# Fitting a nanobody to an acidic helix

The starting design is a nanobody set against a tail assembly chaperone E/41/14-like protein from Hyphomicrobiales. All structures and outcomes here are computed, and none has been checked by experiment.

Target sequence: MLWKTQAHPLKHPITIGDKTYAAVMLREPDADALEAIDDLGMKEGERARIGQLKGLLCALADVPGEVIGKLHRDDFIALQEIAIPLLHPSEGSGAV

Starting nanobody: QVQLQESGGGLVQPGGSLRLSCAASGLIKSILKMGWFRQAPGKEREFVAMISRRRGITDYADSVKGRFTISRDNGKNTVYLQMDSLKPEDTAVYYCAAKQRLFADYRKPSAYDSWGQGTQVTVSS

Co-folded model of the target and the binder:
């Protein structure tokens, strides 16, 4: 319970094999996730490309990347909006 | 803060090799990428190579591709620049730098928050 998380119920659940994903949870990034996000090449003041946004979600999500790749556009946009606040860390200086 | 200490510079003949080292200390867990830059007299600092701290992803300036190799130790506190097939135009002060900010362009010096003092590399016949 130390880390901020936010669940998003999918408007359009994703089935891969015998597994159905009805929600995606995003969480605050650890150091590995921060490096992966930085490696996407996103730049302040520029609009992110779809591939960069997919990579961002993959780094924060509790589901496999292939689930992120199959998201309906409405769910993708909703998750993107949840993800941005999770990257704004500096107020929470109590991190270990 | 992050402190960086370079070593390994020197004088070498054209075609020779040098290996630069950069030891990082302090808040090293905050580092996302390490870079090498160089500055010849009268010129601006230019990008040479980058390595991501945890994943080991690398990139190089076109002028050094195939000749220079950036690497890191297993502890990820020291970064190396192996410089082979050195040319007189490689003569410069070489700087190690640490990037702690997200999304800044790692090819630009302005992306880097911490810098070493520099080490001179001179390639002359």
């Amino acid at each position: 319970m130390l880390w901020k998380t936010q669940a998003h119920p999918l408007k359009h659940p994703i089935t891969i094999g015998d597994k159905t994903y009805a929600a995606v949870m995003l969480r605050e990034p650890d150091a590995d996730a921060l490096e992966a996000i930085d490696d996407l090449g996103m730049k302040e003041g520029e609009r992110a490309r779809i591939g960069q946004l997919k990579g961002l979600l993959c780094a924060l999500a509790d589901v496999p990347g292939e689930v992120i790749g199959k998201l309906h556009r409405d769910d993708f946009i909703a998750l993107q909006e949840i993800a941005i606040p999770l990257l704004h860390p500096s107020e929470g200086s109590g991190a270990v | 803060q992050v402190q960086l200490q370079e070593s390994g510079g020197g004088l070498v003949q054209p075609g020779g090799s040098l290996r630069l080292s950069c030891a990082a200390s302090g808040l090293i867990k905050s580092i996302l990428k390490m870079g090498w830059f160089r500055q010849a007299p009268g010129k601006e600092r230019e990008f040479v190579a980058m390595i991501s701290r945890r994943r080991g992803i690398t990139d190089y300036a076109d002028s050094v591709k195939g000749r220079f190799t950036i690497s890191r130790d297993n502890g990820k506190n020291t970064v190396y620049l192996q410089m082979d097939s050195l040319k007189p135009e490689d003569t410069a002060v070489y700087y190690c730098a640490a990037k702690q900010r997200l999304f800044a362009d790692y090819r630009k010096p302005s992306a880097y928050d911490s810098w070493g003092q520099g080490t001179q590399v001179t390639v002359s016949s």

Residues are numbered sequentially along each chain, without an antibody numbering scheme. The nanobody's three binding loops gather around a target helix carrying Asp32, Glu35, Asp38 and Asp39. From CDR1, Lys33 forms salt bridges with the last two, while CDR2 lays three arginines, Arg53 to Arg55, beside target Glu35. In CDR3, Lys99 pairs with target Asp38 and Asp105 with target Lys43. The binder's Leu32, Leu102 and Phe103 supply hydrophobic contacts.

Each trial alters the working design, meaning the best nanobody so far.

## Trial 1

The binder gets valine in place of Leu32, glycine in place of Arg53 and phenylalanine in place of Leu102. Both leucines rest on target Leu34 and Asp38, and Arg53 makes a backbone hydrogen bond to target Glu35.

The variant ranks worse and is dropped. It has no reliable modelled pose, so contacts cannot explain why.

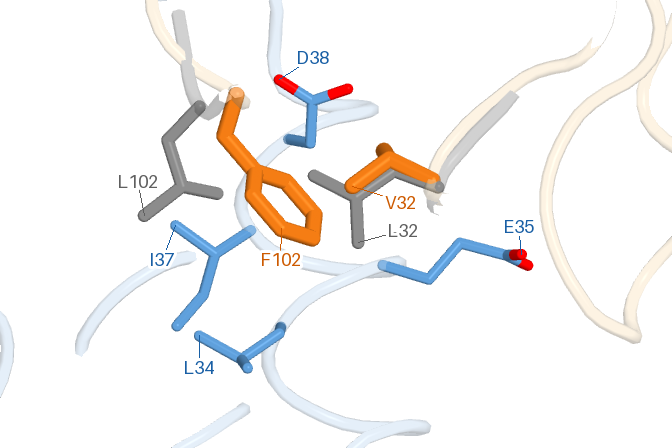
Phenylalanine in place of Leu102 and valine in place of Leu32, overlaid on the earlier pose by target Leu34, Glu35, Ile37 and Asp38, with old side chains gray, new ones orange and target residues blue. Throughout, dashed lines are the polar contacts of just the one model drawn; the text counts only contacts that most of the models share.

## Trial 2

Next come phenylalanine in place of Lys33, threonine in place of Ser52 and arginine in place of Lys99. Both lysines pair with target Asp38, Lys33 also reaches target Asp39, and Ser52 touches target Glu35.

Predicted affinity falls, and the pose is uncertain. Removing a positive charge beside two aspartates is a plausible cost.

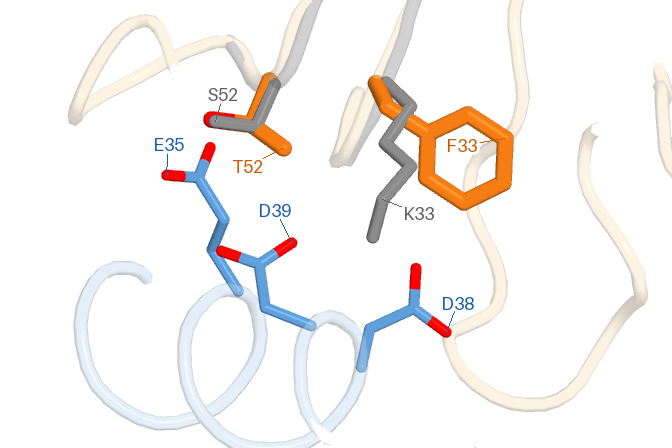
Threonine in place of Ser52 and phenylalanine in place of Lys33, overlaid on the earlier pose by target Glu35, Asp38 and Asp39.

## Trial 3

The same two salt-bridging lysines change, with glutamate in place of Lys33 and leucine in place of Lys99.

This is a poorer predicted binder. No dependable pose emerges, but neither replacement can form a salt bridge with aspartate, and glutamate would probably be repelled.

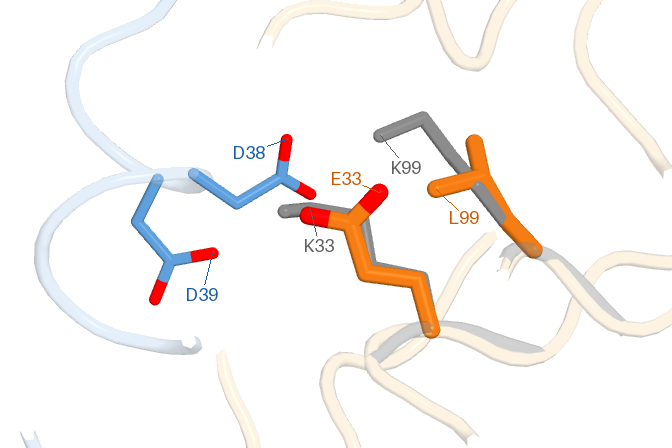
Glutamate in place of Lys33 and leucine in place of Lys99, overlaid on the earlier pose by target Asp38 and Asp39.

## Trial 4

This trial puts leucine in place of Lys33, proline in place of Ile57 and arginine in place of Lys99. Between them, the original residues contact target Asp38 and Asp39.

It scores below the working design, with its placement unresolved. Losing Lys33's charge may again matter, and proline could distort CDR2.

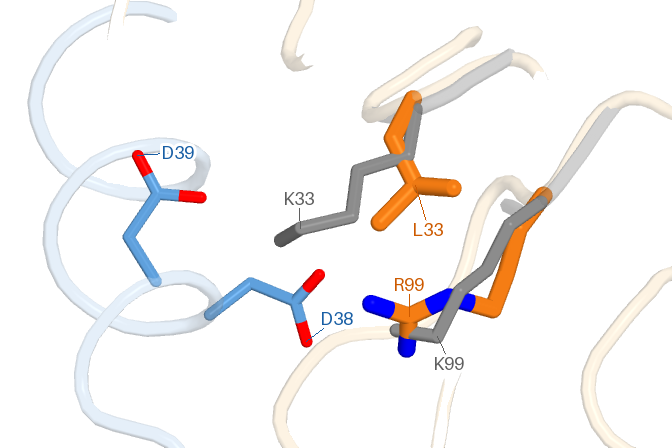
Leucine in place of Lys33 and arginine in place of Lys99, overlaid on the earlier pose by target Asp38 and Asp39.

## Trial 5

CDR2 receives proline in place of Ser52 and isoleucine in place of Arg55. Both old residues touch target Glu35, and Arg55 also meets target Ala36 and pairs with Asp39.

The variant ranks worse. Its contacts are unknown, though both replacements restrict the backbone and might disturb the loop's fit.

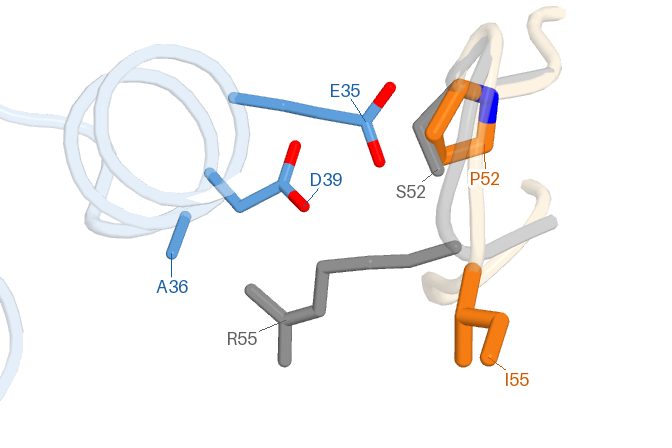
Isoleucine in place of Arg55 and proline in place of Ser52, overlaid on the earlier pose by target Glu35, Ala36 and Asp39.

## Trial 6

Three side chains shrink, with alanine in place of Arg54, serine in place of Arg55 and serine in place of Ile57. The arginines pair with target Asp32 and Asp39 respectively, and Ile57 leans on the latter.

Predicted affinity falls. Without a trustworthy pose or separate tests, the cause stays open.

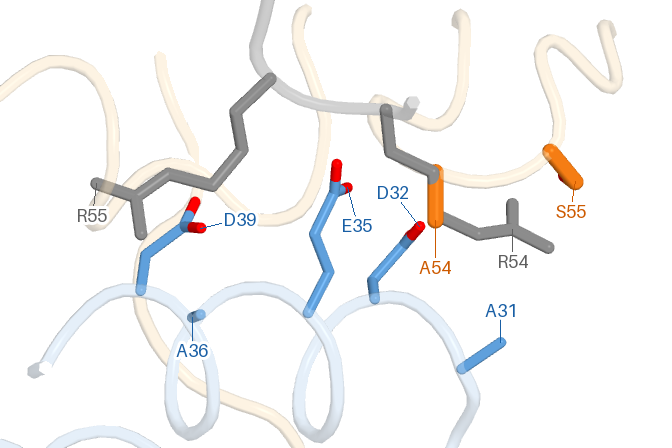
Alanine in place of Arg54 and serine in place of Arg55, with target Ala31, Asp32, Glu35, Ala36 and Asp39.

## Trial 7

The changes are isoleucine in place of Leu32, glycine in place of Ser52 and phenylalanine in place of Leu102. The leucines lie against target Leu34 and Asp38, the serine against target Glu35.

The result is a poorer predicted binder with no settled pose. As in trial 1, an aromatic ring at 102 may be too bulky, though both trials also alter binder position 32.

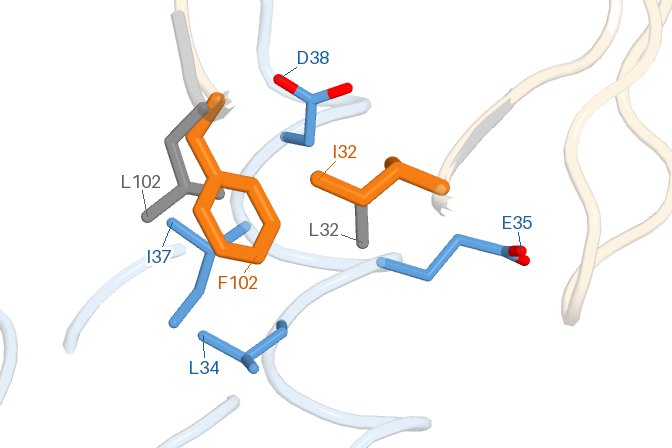
Phenylalanine in place of Leu102 and isoleucine in place of Leu32, overlaid on the earlier pose by target Leu34, Glu35, Ile37 and Asp38.

## Trial 8

The binder takes glutamate in place of Arg54 and leucine in place of Ala104. Arg54 lies across target Ala31, Asp32 and Glu35, forming a salt bridge with Asp32. Ala104 has no consistent contact.

Predicted affinity rises, and both changes enter the working design. Glu54 keeps only the backbone hydrogen bond to target Glu35, Leu104 grazes target Glu44, and Leu102 now reaches target Ile37. The Arg54 salt bridge thus appears dispensable. Better CDR3 packing may help, but the contacts do not clearly explain the gain.

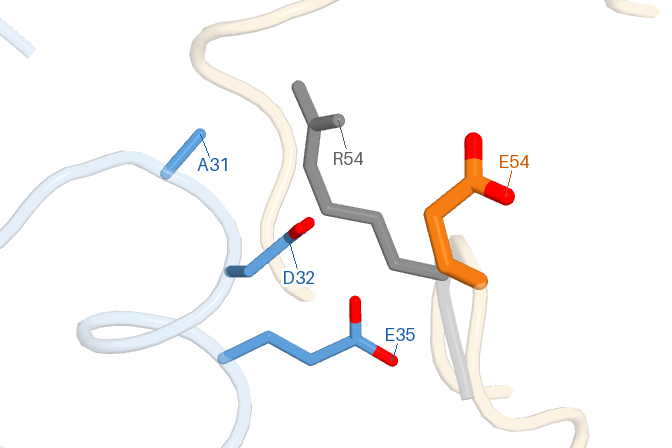
Glutamate in place of Arg54, with target Ala31, Asp32 and Glu35.

## Trial 9

Now come isoleucine in place of Ser30, serine in place of Glu54 and isoleucine in place of Leu102. Ser30 brushes target Val96, Glu54 has its backbone bond to target Glu35, and Leu102 touches target Leu34, Ile37, Asp38 and Leu87.

The variant scores above the working design and replaces it. Ser54 adds a second hydrogen bond to target Glu35, Ile102 sits on target Ile37 and Asp38, and Ile30 finds no regular partner. Nearby, Arg53 gains contact with target Ala31, while Ser52 loses a hydrogen bond to target Glu35. Trading a negative charge for a hydroxyl plausibly suits this acidic helix, although that change is not isolated.

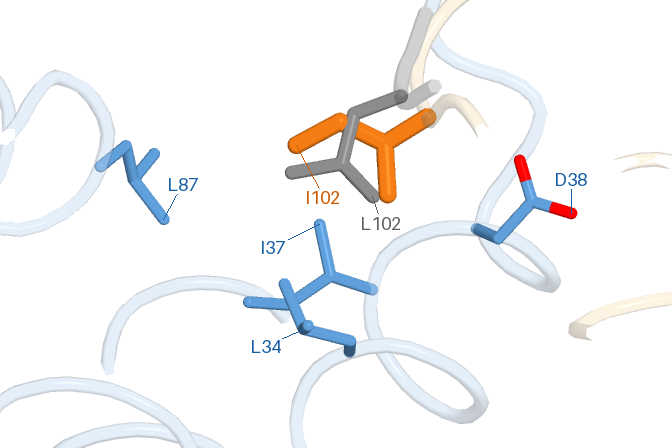
Isoleucine in place of Leu102, with target Leu34, Ile37, Asp38 and Leu87.

## Trial 10

This trial puts alanine in place of Ser54, which bonds to target Glu35, and phenylalanine in place of Ile102, which touches target Ile37 and Asp38.

Predicted affinity falls sharply, and the pose is unreliable. The missing hydroxyl, the larger ring or both could be responsible.

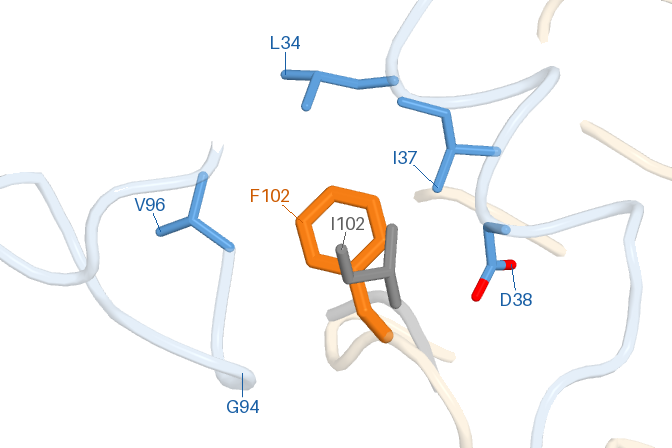
Phenylalanine in place of Ile102, with target Leu34, Ile37, Asp38, Gly94 and Val96.

## Trial 11

The changes are threonine in place of Ile28 and serine in place of Arg55. Ile28 makes no lasting contact, whereas Arg55 lies on target Glu35 and Ala36 and pairs with Asp39.

This is a better predicted binder, and both changes carry forward. Ser55 keeps the backbone bond to target Glu35 and adds hydrogen bonds to Glu35 and Asp39. Thr28 has no steady partner, but Ile30 now meets target Ala31 and Ile102 meets target Leu87. A short hydroxyl side chain may fit neatly between the two acids. The same serine appeared in trial 6, suggesting that its neighbours matter.

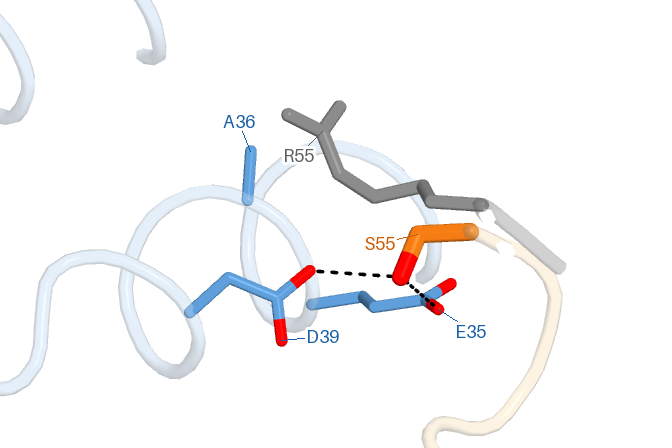
Serine in place of Arg55, with target Glu35, Ala36 and Asp39.

## Trial 12

CDR2 gets histidine in place of Ser52, arginine in place of Ser54 and lysine in place of Ile57. Ser52 skims target Glu35 and Asp39, Ser54 bonds to the former, and Ile57 rests on the latter.

The variant ranks far worse and cannot be placed with confidence. Larger side chains may crowd the loop despite their complementary charge.

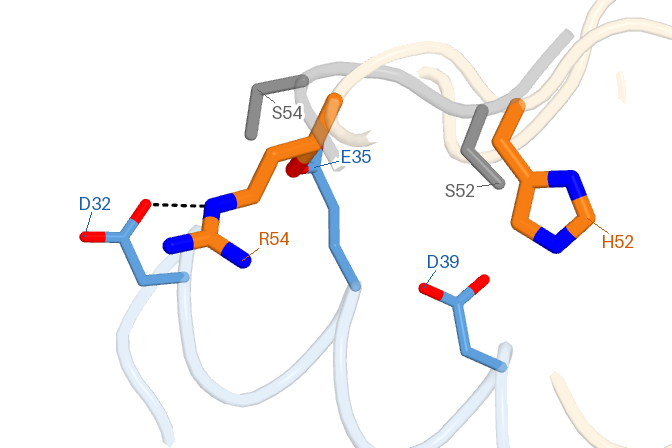
Arginine in place of Ser54 and histidine in place of Ser52, with target Asp32, Glu35 and Asp39.

## Trial 13

Here the binder has serine in place of Arg53, tryptophan in place of Ile102 and isoleucine in place of Phe103. By now Arg53 forms salt bridges with target Asp32 and Glu35. Ile102 touches target Asp38 and Leu87, and Phe103 covers target Ile37, Met42 and Leu87.

It scores far below the working design. With no reliable pose, lost salt bridges and a mismatched hydrophobic surface are only possible explanations.

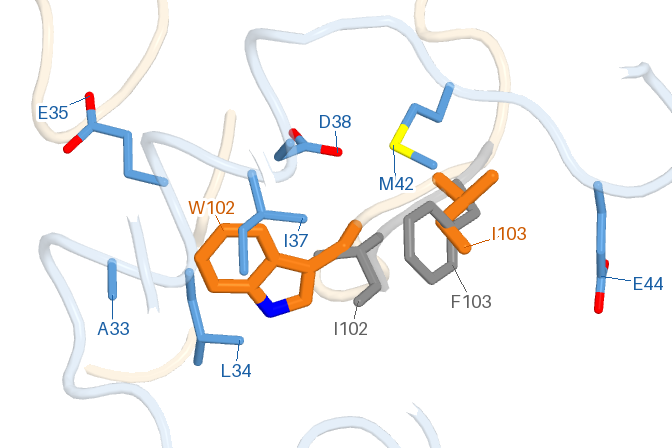
Tryptophan in place of Ile102 and isoleucine in place of Phe103, overlaid on the earlier pose by target residues including Leu34, Ile37, Asp38 and Met42.

## Trial 14

This trial puts arginine in place of Lys33, the partner of target Asp38 and Asp39, and serine in place of Ala111, which has no regular target contact.

Predicted affinity falls steeply. Yet Arg33 keeps both salt bridges and adds a hydrogen bond to the backbone of target Asp38, while Ser111 gains no partner. Ile102 loses touch with target Leu87, but the contacts do not readily explain so large a drop.

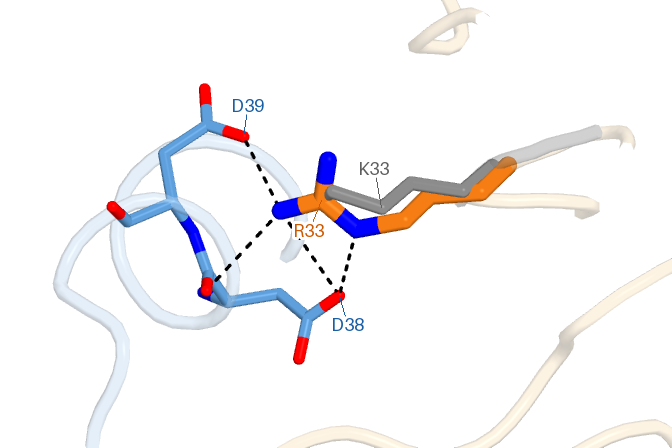
Arginine in place of Lys33, with target Asp38 and Asp39.

## Trial 15

The changes are tyrosine in place of Arg53, threonine in place of Ser54 and proline in place of Phe103. Arg53 and Ser54 both hold target Glu35. Phe103 covers its hydrophobic patch and shares a backbone hydrogen bond with target Glu44.

This is a far poorer predicted binder, with an uncertain pose. Proline offers neither an aromatic ring nor a backbone NH, which may compound the loss of Arg53's charge.

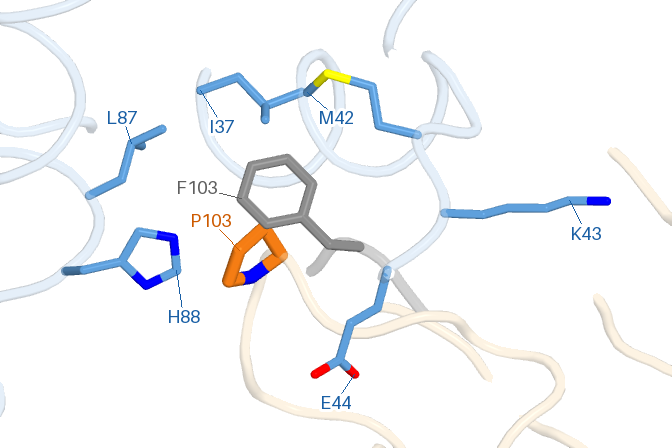
Proline in place of Phe103, with target Ile37, Met42, Lys43, Glu44, Leu87 and His88.

## Trial 16

Charge moves along CDR2, with serine in place of Arg53, lysine in place of Ser55 and arginine in place of Ile57. Arg53 pairs with target Asp32 and Glu35, Ser55 bonds to target Glu35 and Asp39, and Ile57 touches that same Asp39.

The variant ranks far worse. Arg57 gains a salt bridge to target Asp39, but Ser53 hardly reaches target Glu35 and Lys55 keeps only its backbone bond. The new pairing probably cannot replace the lost network.

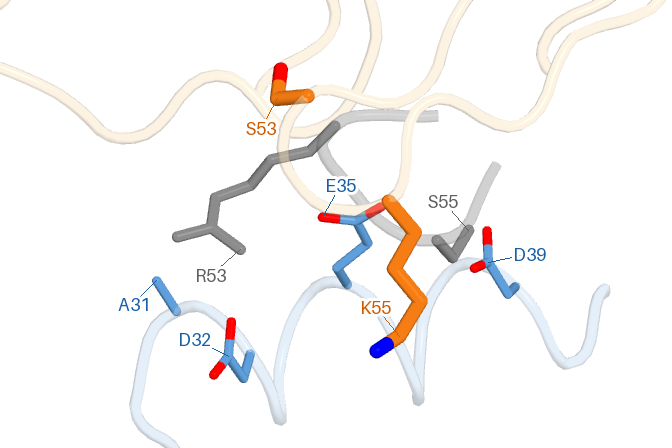
Serine in place of Arg53 and lysine in place of Ser55, with target Ala31, Asp32, Glu35 and Asp39.

## Trial 17

Three starting residues return: arginine in place of Ser54, arginine in place of Ser55 and alanine in place of Leu104. Both serines bond to target Glu35, Ser55 also to target Asp39, and Leu104 lightly touches target Met42 and Glu44.

It scores far below the working design. The arginines regain their salt bridges to target Asp32 and Asp39, and Ala104 has no stable contact. Meanwhile Arg53 loses its bridge to target Asp32, its contact with Ala31 and its backbone bond to Glu35. Adjacent arginines may compete for the same stretch of helix.

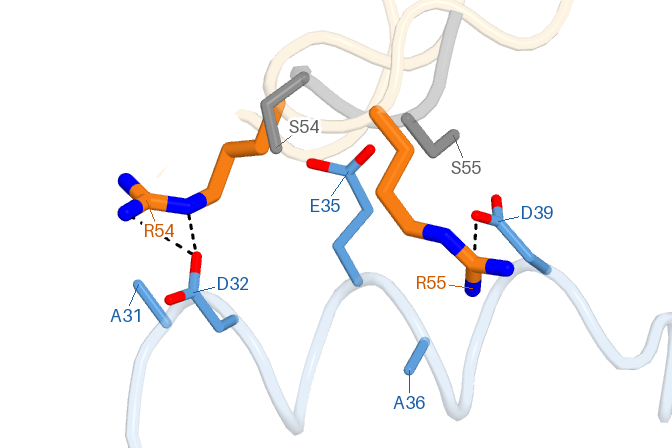
Arginine in place of both Ser54 and Ser55, with target Ala31, Asp32, Glu35, Ala36 and Asp39.

## What this target wants

The best design comes from trial 11: QVQLQESGGGLVQPGGSLRLSCAASGLTKIILKMGWFRQAPGKEREFVAMISRSSGITDYADSVKGRFTISRDNGKNTVYLQMDSLKPEDTAVYYCAAKQRIFLDYRKPSAYDSWGQGTQVTVSS

It differs from the start at Thr28, Ile30, Ser54, Ser55, Ile102 and Leu104. It is a far better predicted binder, with moderate confidence in the modelled interface.

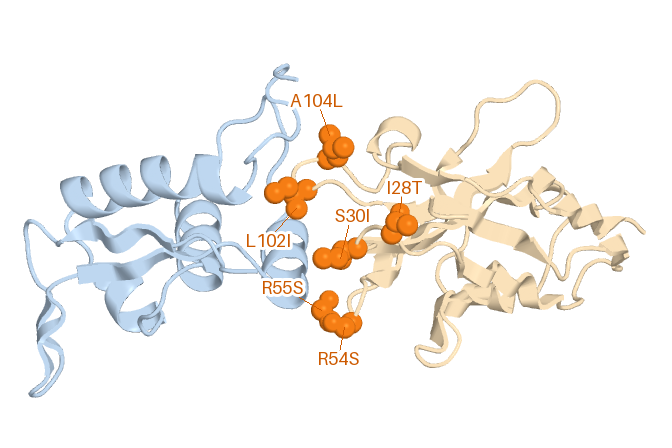
The whole final complex, with the target pale blue, the binder pale orange and side chains that differ from the start as orange spheres.

The predictions favor positive charge at particular binder positions: Lys33 and Lys99 at target Asp38, with Lys33 also reaching Asp39, and Arg53 at target Asp32 and Glu35. At binder positions 54 and 55 they favor small hydrogen-bonding serines. For the target's hydrophobic patch of Ile37, Met42 and Leu87, they favor Phe103 with an aliphatic neighbour such as Ile102. The binder's Leu32 and Ile57 add packing along the helix, and Asp105 pairs with target Lys43.

The predictions disfavor variants that replace Lys33, even with arginine, that remove Arg53 or Phe103, or that put an aromatic ring at 102, proline at the interface or extra long, basic side chains in CDR2. Because every trial combines changes, these are patterns across variants. Together they suggest that on this acidic surface, where a positive charge sits matters more than how many the binder carries.